The target, a MmcQ/YjbR family DNA-binding protein from a Gemmatimonadota bacterium: MPSFLLNGRFLARFRDNDTVLVLQLATISERDVLMELDPRAFFFTEHYRNYPAVLVRLAEVARPLLIDVVREAWRHVASLPPPRPRKKPARGRKRRERSRGPAAA

The starting binder, a nanobody: QVQLQESGGGLVQAGGSLRLSCAASGTTVSDYLMGWYRQAPGKQREWVAGIFIDGSTRYADFVKGRFTISRDNAKNTVFLQMNSLKPEDTAVYYCNRVLLGSAGGLTPWGKGTQVTVSS

Predicted starting complex, target first:
């Protein structure tokens, strides 16, 4: 599934036939609290252990909580400075800002 | 500017009760998932309890059954009722939004309120 980017940075991605949403957070500590709040809805896989993202089971999460988490993920990513452009191979003047999110697990 | 002011701490005997308050300005506590946290000397700050926007509540396992989080939207205040206090509950208690994000730099931690439980 393609990643949703904001300002060239990872924000979100759907997984598992659109049953799981991966969301960028500011800190791993926030993920830990979300998992304590609702362990049926929020989790992570080993791929994300050291990356501040949370996985959300969309069938289990309360809608108001999902909206809040998505809003805060958006605010966090929107507040980051634009990523530094990477040097591209000499292919003319075609420029595209790229920021890689975590690889899909 | 968002400010959070914790109060209601103190010295209490084991088995006693305290009611903590978190008065907020510059934000509306009912618009966010709000939480109580605590930090004992030499330890990391840890989540204690949370109250969802819809008013439902959650608690860390170590305090479940003894503490109750609530809020009064008219006073823009979040509370933590602490019963059956134990010496292990001795810490500075803080409130904040659970999801700090980049707004976490805009929602600073308050000074906290000291809770001291003597045996």

The site was a mostly helical surface that mixed hydrophobic and charged residues. Binder W47, F52, R58, V98 and L99 covered a patch formed by target V33, L34, L37, L65 and V69. Around it, binder I53 lay against target D68, the CDR3 backbone hydrogen-bonded to target E30, and binder S102 met target H76. Numbering runs sequentially along each chain and follows no antibody scheme. All structures and binding outcomes here were predicted by computation, not measured. Each variant was built on the best design so far, called the template.

R58G+R97T was predicted to bind far worse than the starting design. In CDR2, R58 had rested on target L37 and hydrogen-bonded to its backbone, while R97 in CDR3 had sat near the like charge of target R75. The variant could not be placed reliably on the target. Any relief of repulsion was apparently outweighed, though either edit could have done the damage.

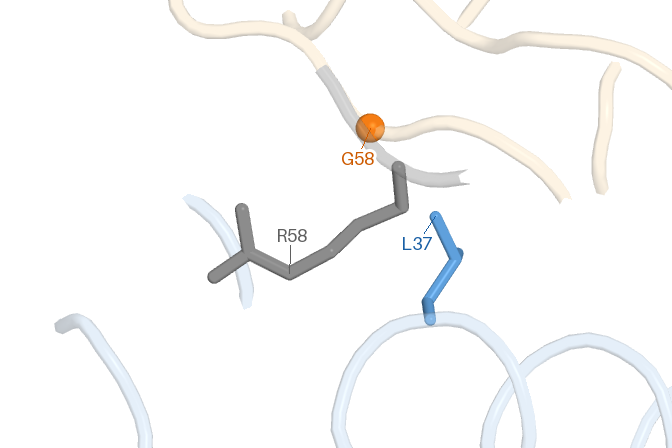
R58G beside target L37, with the old side chain gray, the new one orange and target residues blue, as in all close-ups. These views use one predicted model apiece and draw its polar contacts as dashes; a bond that most other predictions lack is treated as absent in the text.

I53V+T107S was predicted to bind better and became the template. The smaller valine in CDR2 stayed against target D68 and added a backbone hydrogen bond to it, and binder Y32 settled onto target E72. Position 107 in CDR3 had no steady contact before or after, so the likelier explanation is that trimming residue 53 let the backbone approach.

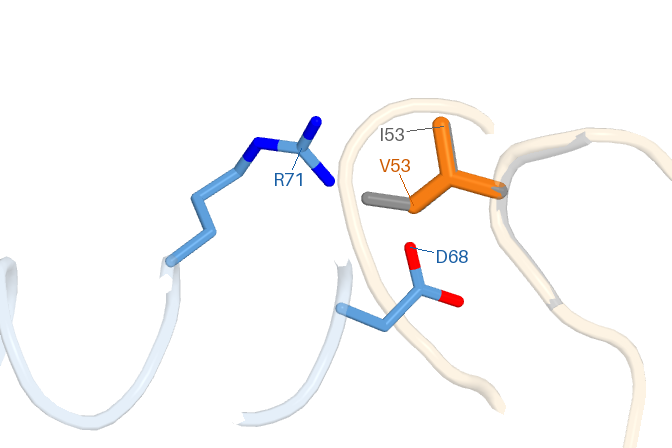
I53V with target D68 and R71, the old binder superposed on the new pose.

D31S+F52L+G104S was predicted to bind far better, and all three edits were carried forward. In CDR2, residue 52 moved from target L37 and L65 to P64 and L65, where leucine may fit more closely than a ring. In CDR1, residue 31 gave up its backbone hydrogen bond to target R75, and residue 104 in CDR3 still made no steady contact. Hydrogen bonds from binder R58 to target L37 and from binder G101 to target E30 also went, so the contacts hardly explain so large a gain.

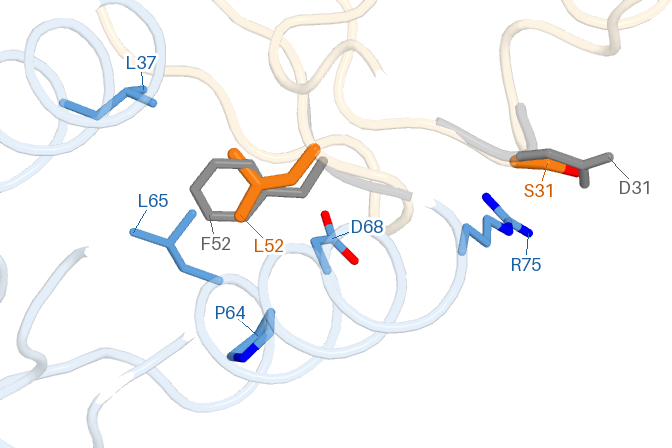
F52L and D31S with target L37, P64, L65, D68 and R75.

S31Y+G101N left predicted binding about the same, and the template stood. Y31 recovered the backbone hydrogen bond to target R75, and binder L52 reached target D68. Residue 101 remained peripheral, grazing target E30 instead of A26, H76 and S79. Restoring the bond to R75 brought no net benefit in this pairing.

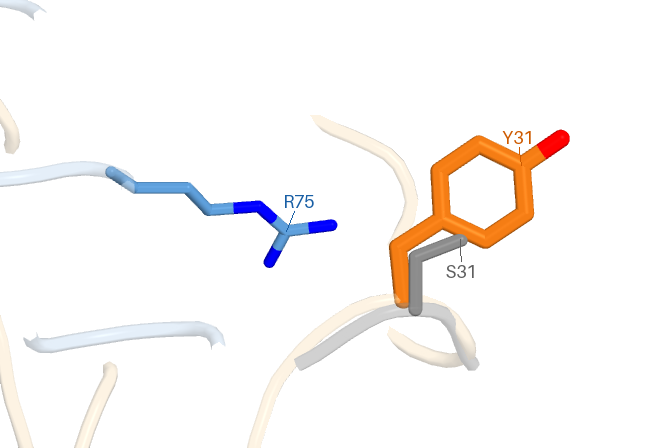
S31Y beside target R75.

Y32F+A103L was predicted to bind better and took over as the template. Without its hydroxyl, the CDR1 ring kept its contact with target E72 but let go of R75. Residue 103 made no lasting contact as alanine or leucine, yet its neighbour S104 now lay against target H76 and hydrogen-bonded to it. The leucine may have altered the shape of CDR3, but its share cannot be separated from that of F32.

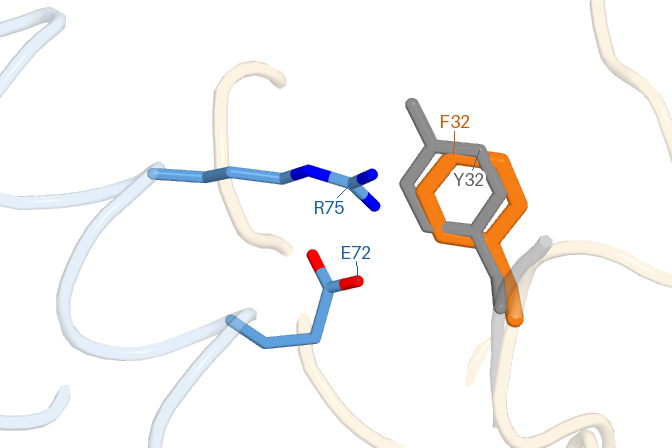
Y32F with target E72 and R75.

With D54G+L100F+G101F, predicted binding was far worse. Glycine removed the contact of binder D54 with target P64. F100 kept the backbone hydrogen bond to target E30, which F101 only brushed. The binder shifted and its S104 left target H76, perhaps because the loop could not house the added rings in its old position.

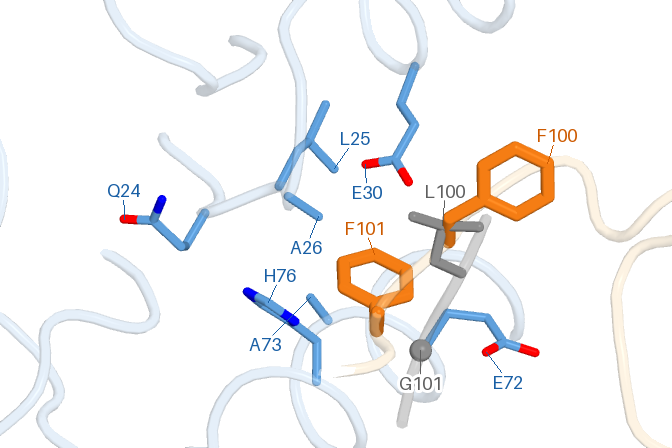
L100F and G101F among target Q24, L25, A26, E30, E72, A73 and H76.

L52Y+L100Y was also predicted to bind far worse. L52 had sat on target P64 and L65, and the L100 backbone had bonded to target E30. No dependable pose emerged, so crowding by the larger tyrosines is only a plausible guess.

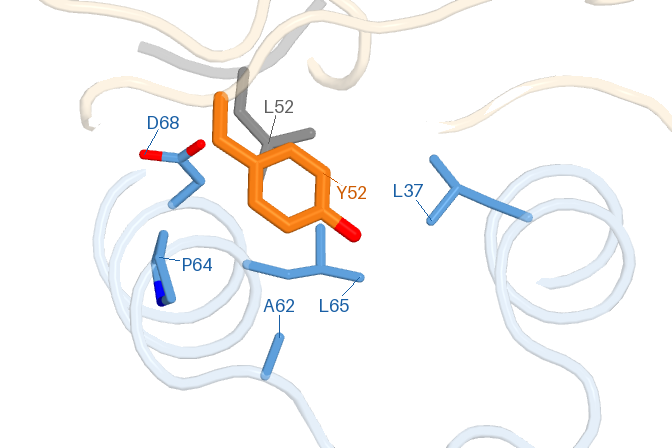
L52Y with target L37, A62, P64, L65 and D68.

F32I+L100V+S102R was predicted to bind worse. I32 still met target E72, V100 still bonded to target E30, and the long R102 reached target T27 and hydrogen-bonded to the A26 backbone. In the shifted pose, binder G101 bonded to target E30, and binder R97 formed a salt bridge with target E72 while approaching the positive R75. These gains apparently did not repay the costs, which included the link from binder S104 to target H76.

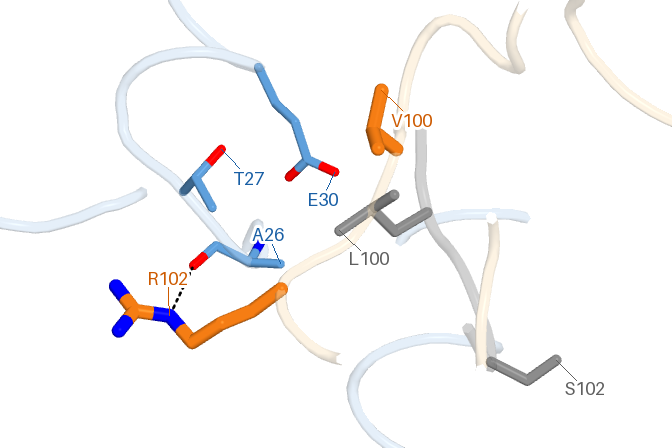
S102R and L100V with target A26, T27 and E30, the old binder superposed on the new pose.

For F32S+L52F the prediction was far worse binding, with no trustworthy placement of the binder. Serine removed the ring that had covered target E72, and phenylalanine replaced the leucine on target P64 and L65. F52 had allowed a defined pose in the starting design, so its return may not be the whole explanation.

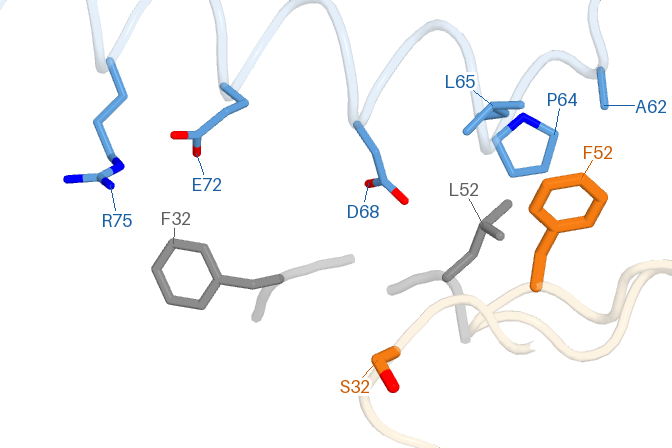
L52F and F32S with target A62, P64, L65, D68, E72 and R75.

F32L+L52I was predicted to bind far worse. I52 held the same target residues, P64 and L65, but L32 only skimmed target E72 and R75. In CDR3, the backbones of G101 and S102 bonded to target E30 and H76 respectively, while S104 lost H76. A flat ring may cover the E72 side chain better than leucine does, although the altered branching at binder position 52 could also have cost something.

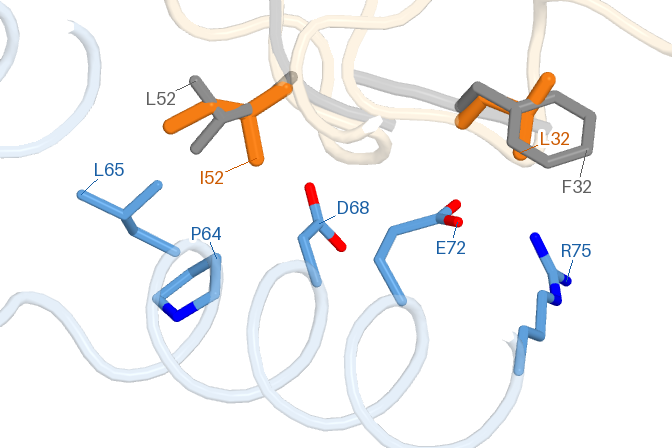
L52I and F32L with target P64, L65, D68, E72 and R75.

F32W+L100E gave worse predicted binding. The larger indole spanned target E72 and R75, and E100 preserved the backbone bond to target E30. Binder G101 also bonded to E30, but S104 came away from target H76. A carboxylate near an acidic target residue may have been unfavourable, or the bigger ring may have disturbed the fit.

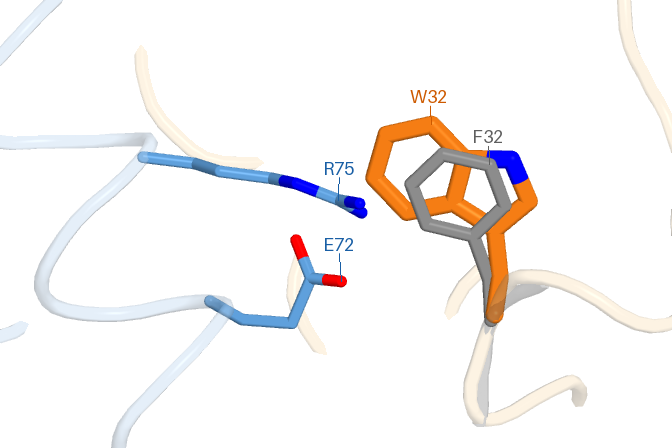
F32W with target E72 and R75.

R58P+S102L+S104V was predicted to bind far worse. P58 still touched target L37, and L102 stayed marginal near target S79. V104, which has no hydroxyl, lost both the hydrogen bond and the packing with target H76. That was the clearest change, though proline may also have strained the binder's backbone.

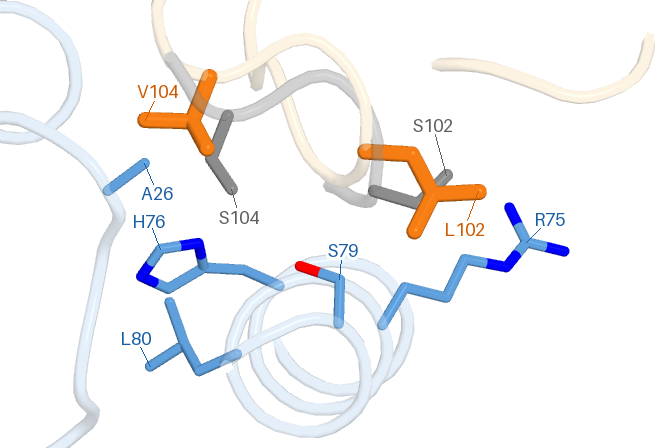
S104V and S102L with target A26, R75, H76, S79 and L80.

V53E+R58Y was predicted to bind worse. E53 made a salt bridge with target R71, but it brought its charge next to target D68 and lost the backbone hydrogen bond there. Y58 extended from target L37 onto L65, binder L52 reached target D68, and binder G101 bonded to target E30 as S104 left target H76. Repulsion and the lost bonds probably outweighed the additions.

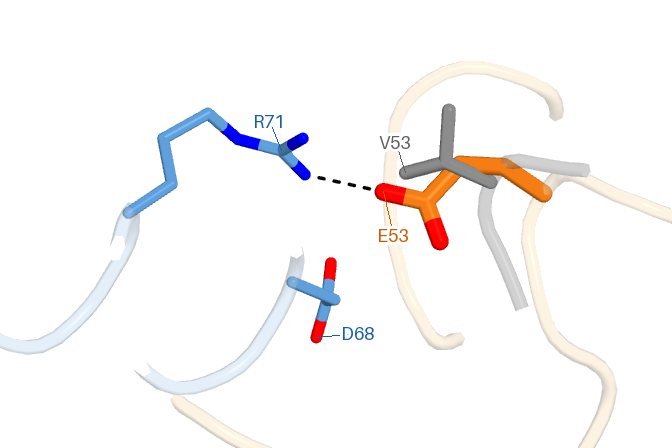
V53E with target D68 and R71.

Predicted binding was worse for S31R+F32M. Where serine had made only light contact, R31 put a positive charge near target R75, and the flexible methionine scarcely reached target E72, on which the ring had rested. CDR3 again traded the S104 contact for backbone bonds from G101 and S102 to target E30 and H76. Either CDR1 edit could account for the decline.

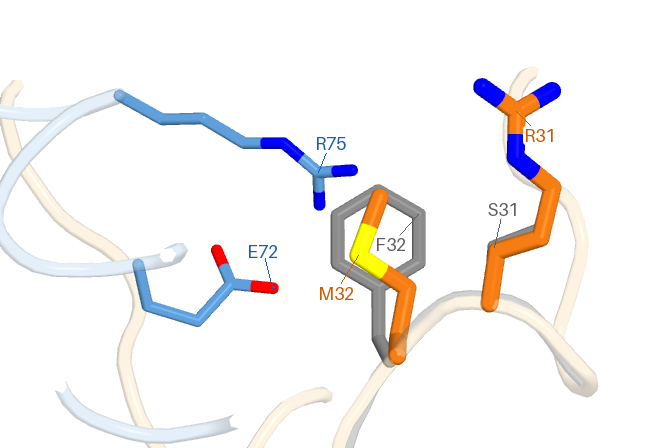
S31R and F32M with target E72 and R75.

F32Y+L33I was predicted to bind worse. Tyrosine again lay across target E72 and R75, and residue 33, previously in loose contact, pressed on target D68. Binder L52 meanwhile slipped off target P64, suggesting that the extra CDR1 contact came at the expense of the CDR2 fit.

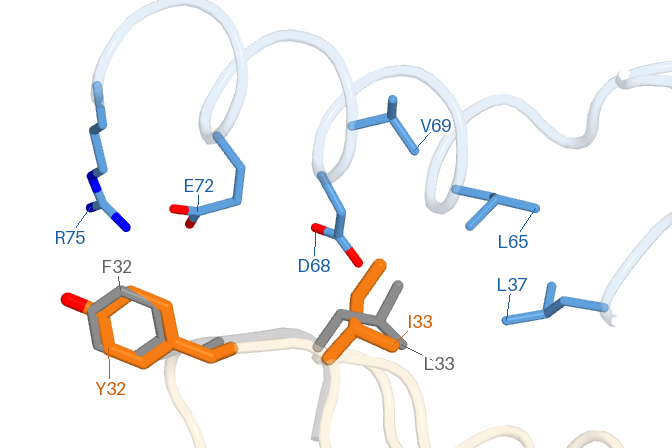
L33I and F32Y with target L37, L65, D68, V69, E72 and R75.

S31A+L52D+V98T was predicted to bind far worse, and its pose was unresolved. S31 had been peripheral, but L52 had covered target P64 and L65, and V98 had covered target V33. Making these hydrophobic residues charged or polar was the probable cause, since such groups are costly to take out of water without a partner.

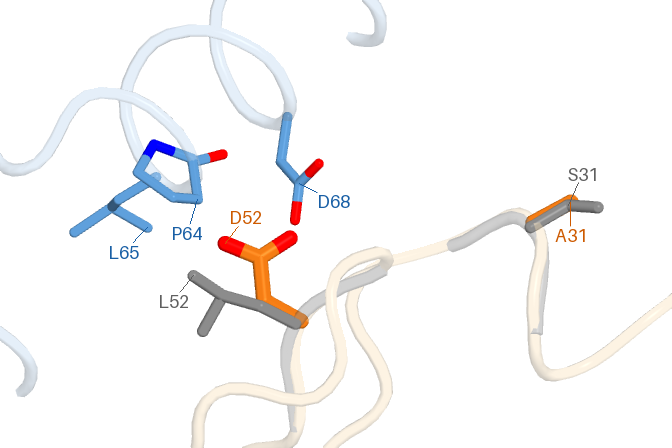
L52D and S31A with target P64, L65 and D68, the variant superposed on the template's pose.

With V53I+L100F, the nanobody was predicted to bind far worse. I53 kept the packing and the backbone bond at target D68, so that bond did not strictly require valine. F100 kept its own backbone bond and added packing on target E30, but the binder moved and S104 lost target H76. Both variants containing L100F shifted, which casts suspicion on the ring without isolating it.

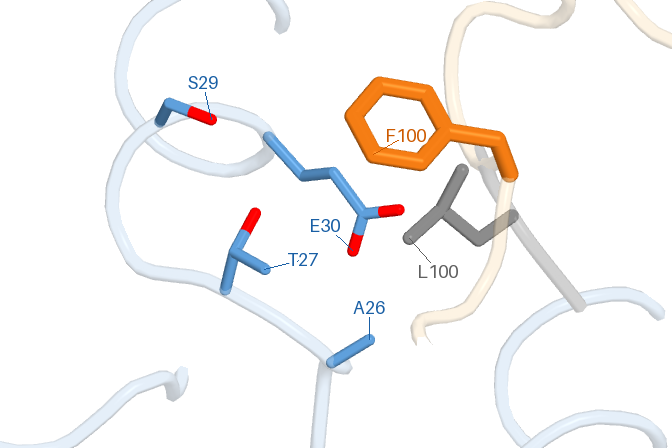
L100F with target A26, T27, S29 and E30.

L99I+S104T was predicted to bind worse. L99 had nestled among target E30, L34, V69 and E72, and isoleucine exchanged L34 for L25. T104 retained a hydroxyl but no steady hold on target H76. New backbone bonds from binder G101 and S102 to target E30 and H76 did not compensate, and branching close to the backbone may have fitted poorly at either edited position.

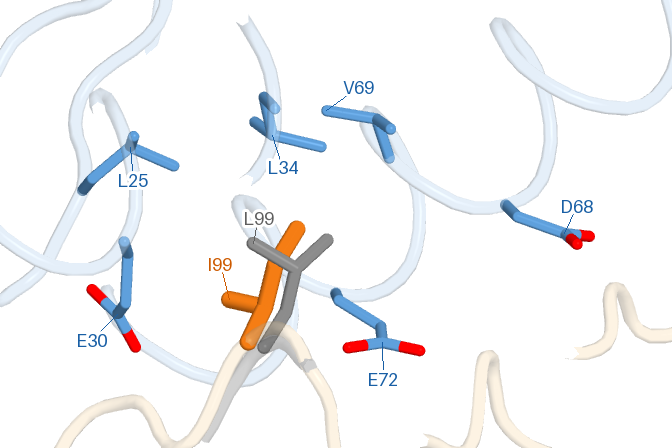
L99I among target L25, E30, L34, D68, V69 and E72.

D54I+L99T was predicted to bind far worse and yielded no reliable complex. D54 had leaned on target P64, while L99 had reached target L34 and V69. A short, polar threonine would probably fill that hydrophobic space badly, though D54I may have contributed.

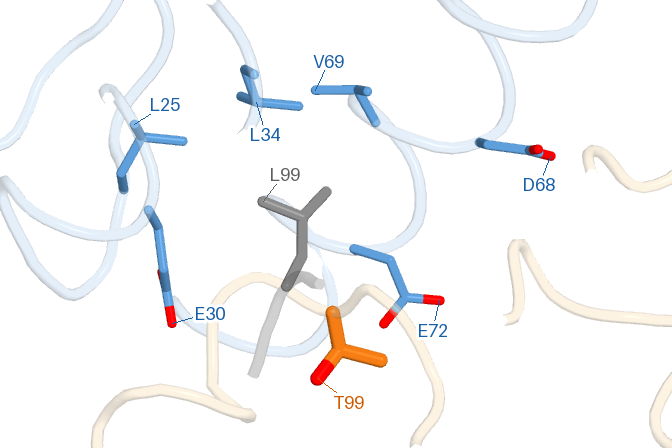
L99T among target L25, E30, L34, D68, V69 and E72.

The best design overall carried D31S+Y32F+F52L+I53V+A103L+G104S+T107S. It was predicted to bind far better than the start, with a confidently modelled interface.

Its sequence: QVQLQESGGGLVQAGGSLRLSCAASGTTVSSFLMGWYRQAPGKQREWVAGILVDGSTRYADFVKGRFTISRDNAKNTVFLQMNSLKPEDTAVYYCNRVLLGSLSGLSPWGKGTQVTVSS

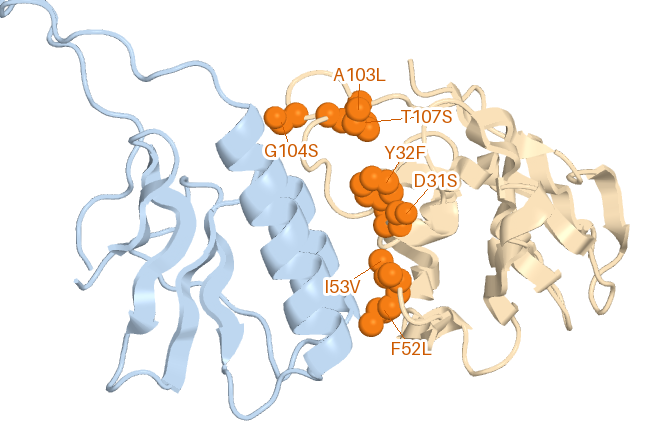
The whole final complex, with the target pale blue, the binder pale orange and side chains that differ from the start as orange spheres.

For this target, the predictions favored closely fitting hydrophobic side chains on the nonpolar patch: binder L52 on target P64 and L65, L99 against target L34 and V69, and V98 on target V33. Framework W47, which was never varied, covered target V33, E36 and L37, while binder R58 and D54 added packing on target L37 and P64 respectively. On the polar surroundings, they favored phenylalanine at binder position 32 over target E72, a small uncharged valine at 53 with its backbone bonded to target D68, and leucine at 100 with its backbone bonded to target E30. Serine at 104 suited target H76, and nearly every poorer variant with a defined pose had lost that contact.

The predictions argued against polar or aromatic replacements for binder L52, polar residues at 98 and 99, rings at 100, loss of the ring at 32, and like charges beside target D68 or R75. Extra salt bridges and hydrogen bonds did not by themselves improve predicted binding. Because every variant combined edits, these preferences for individual positions remain inferences.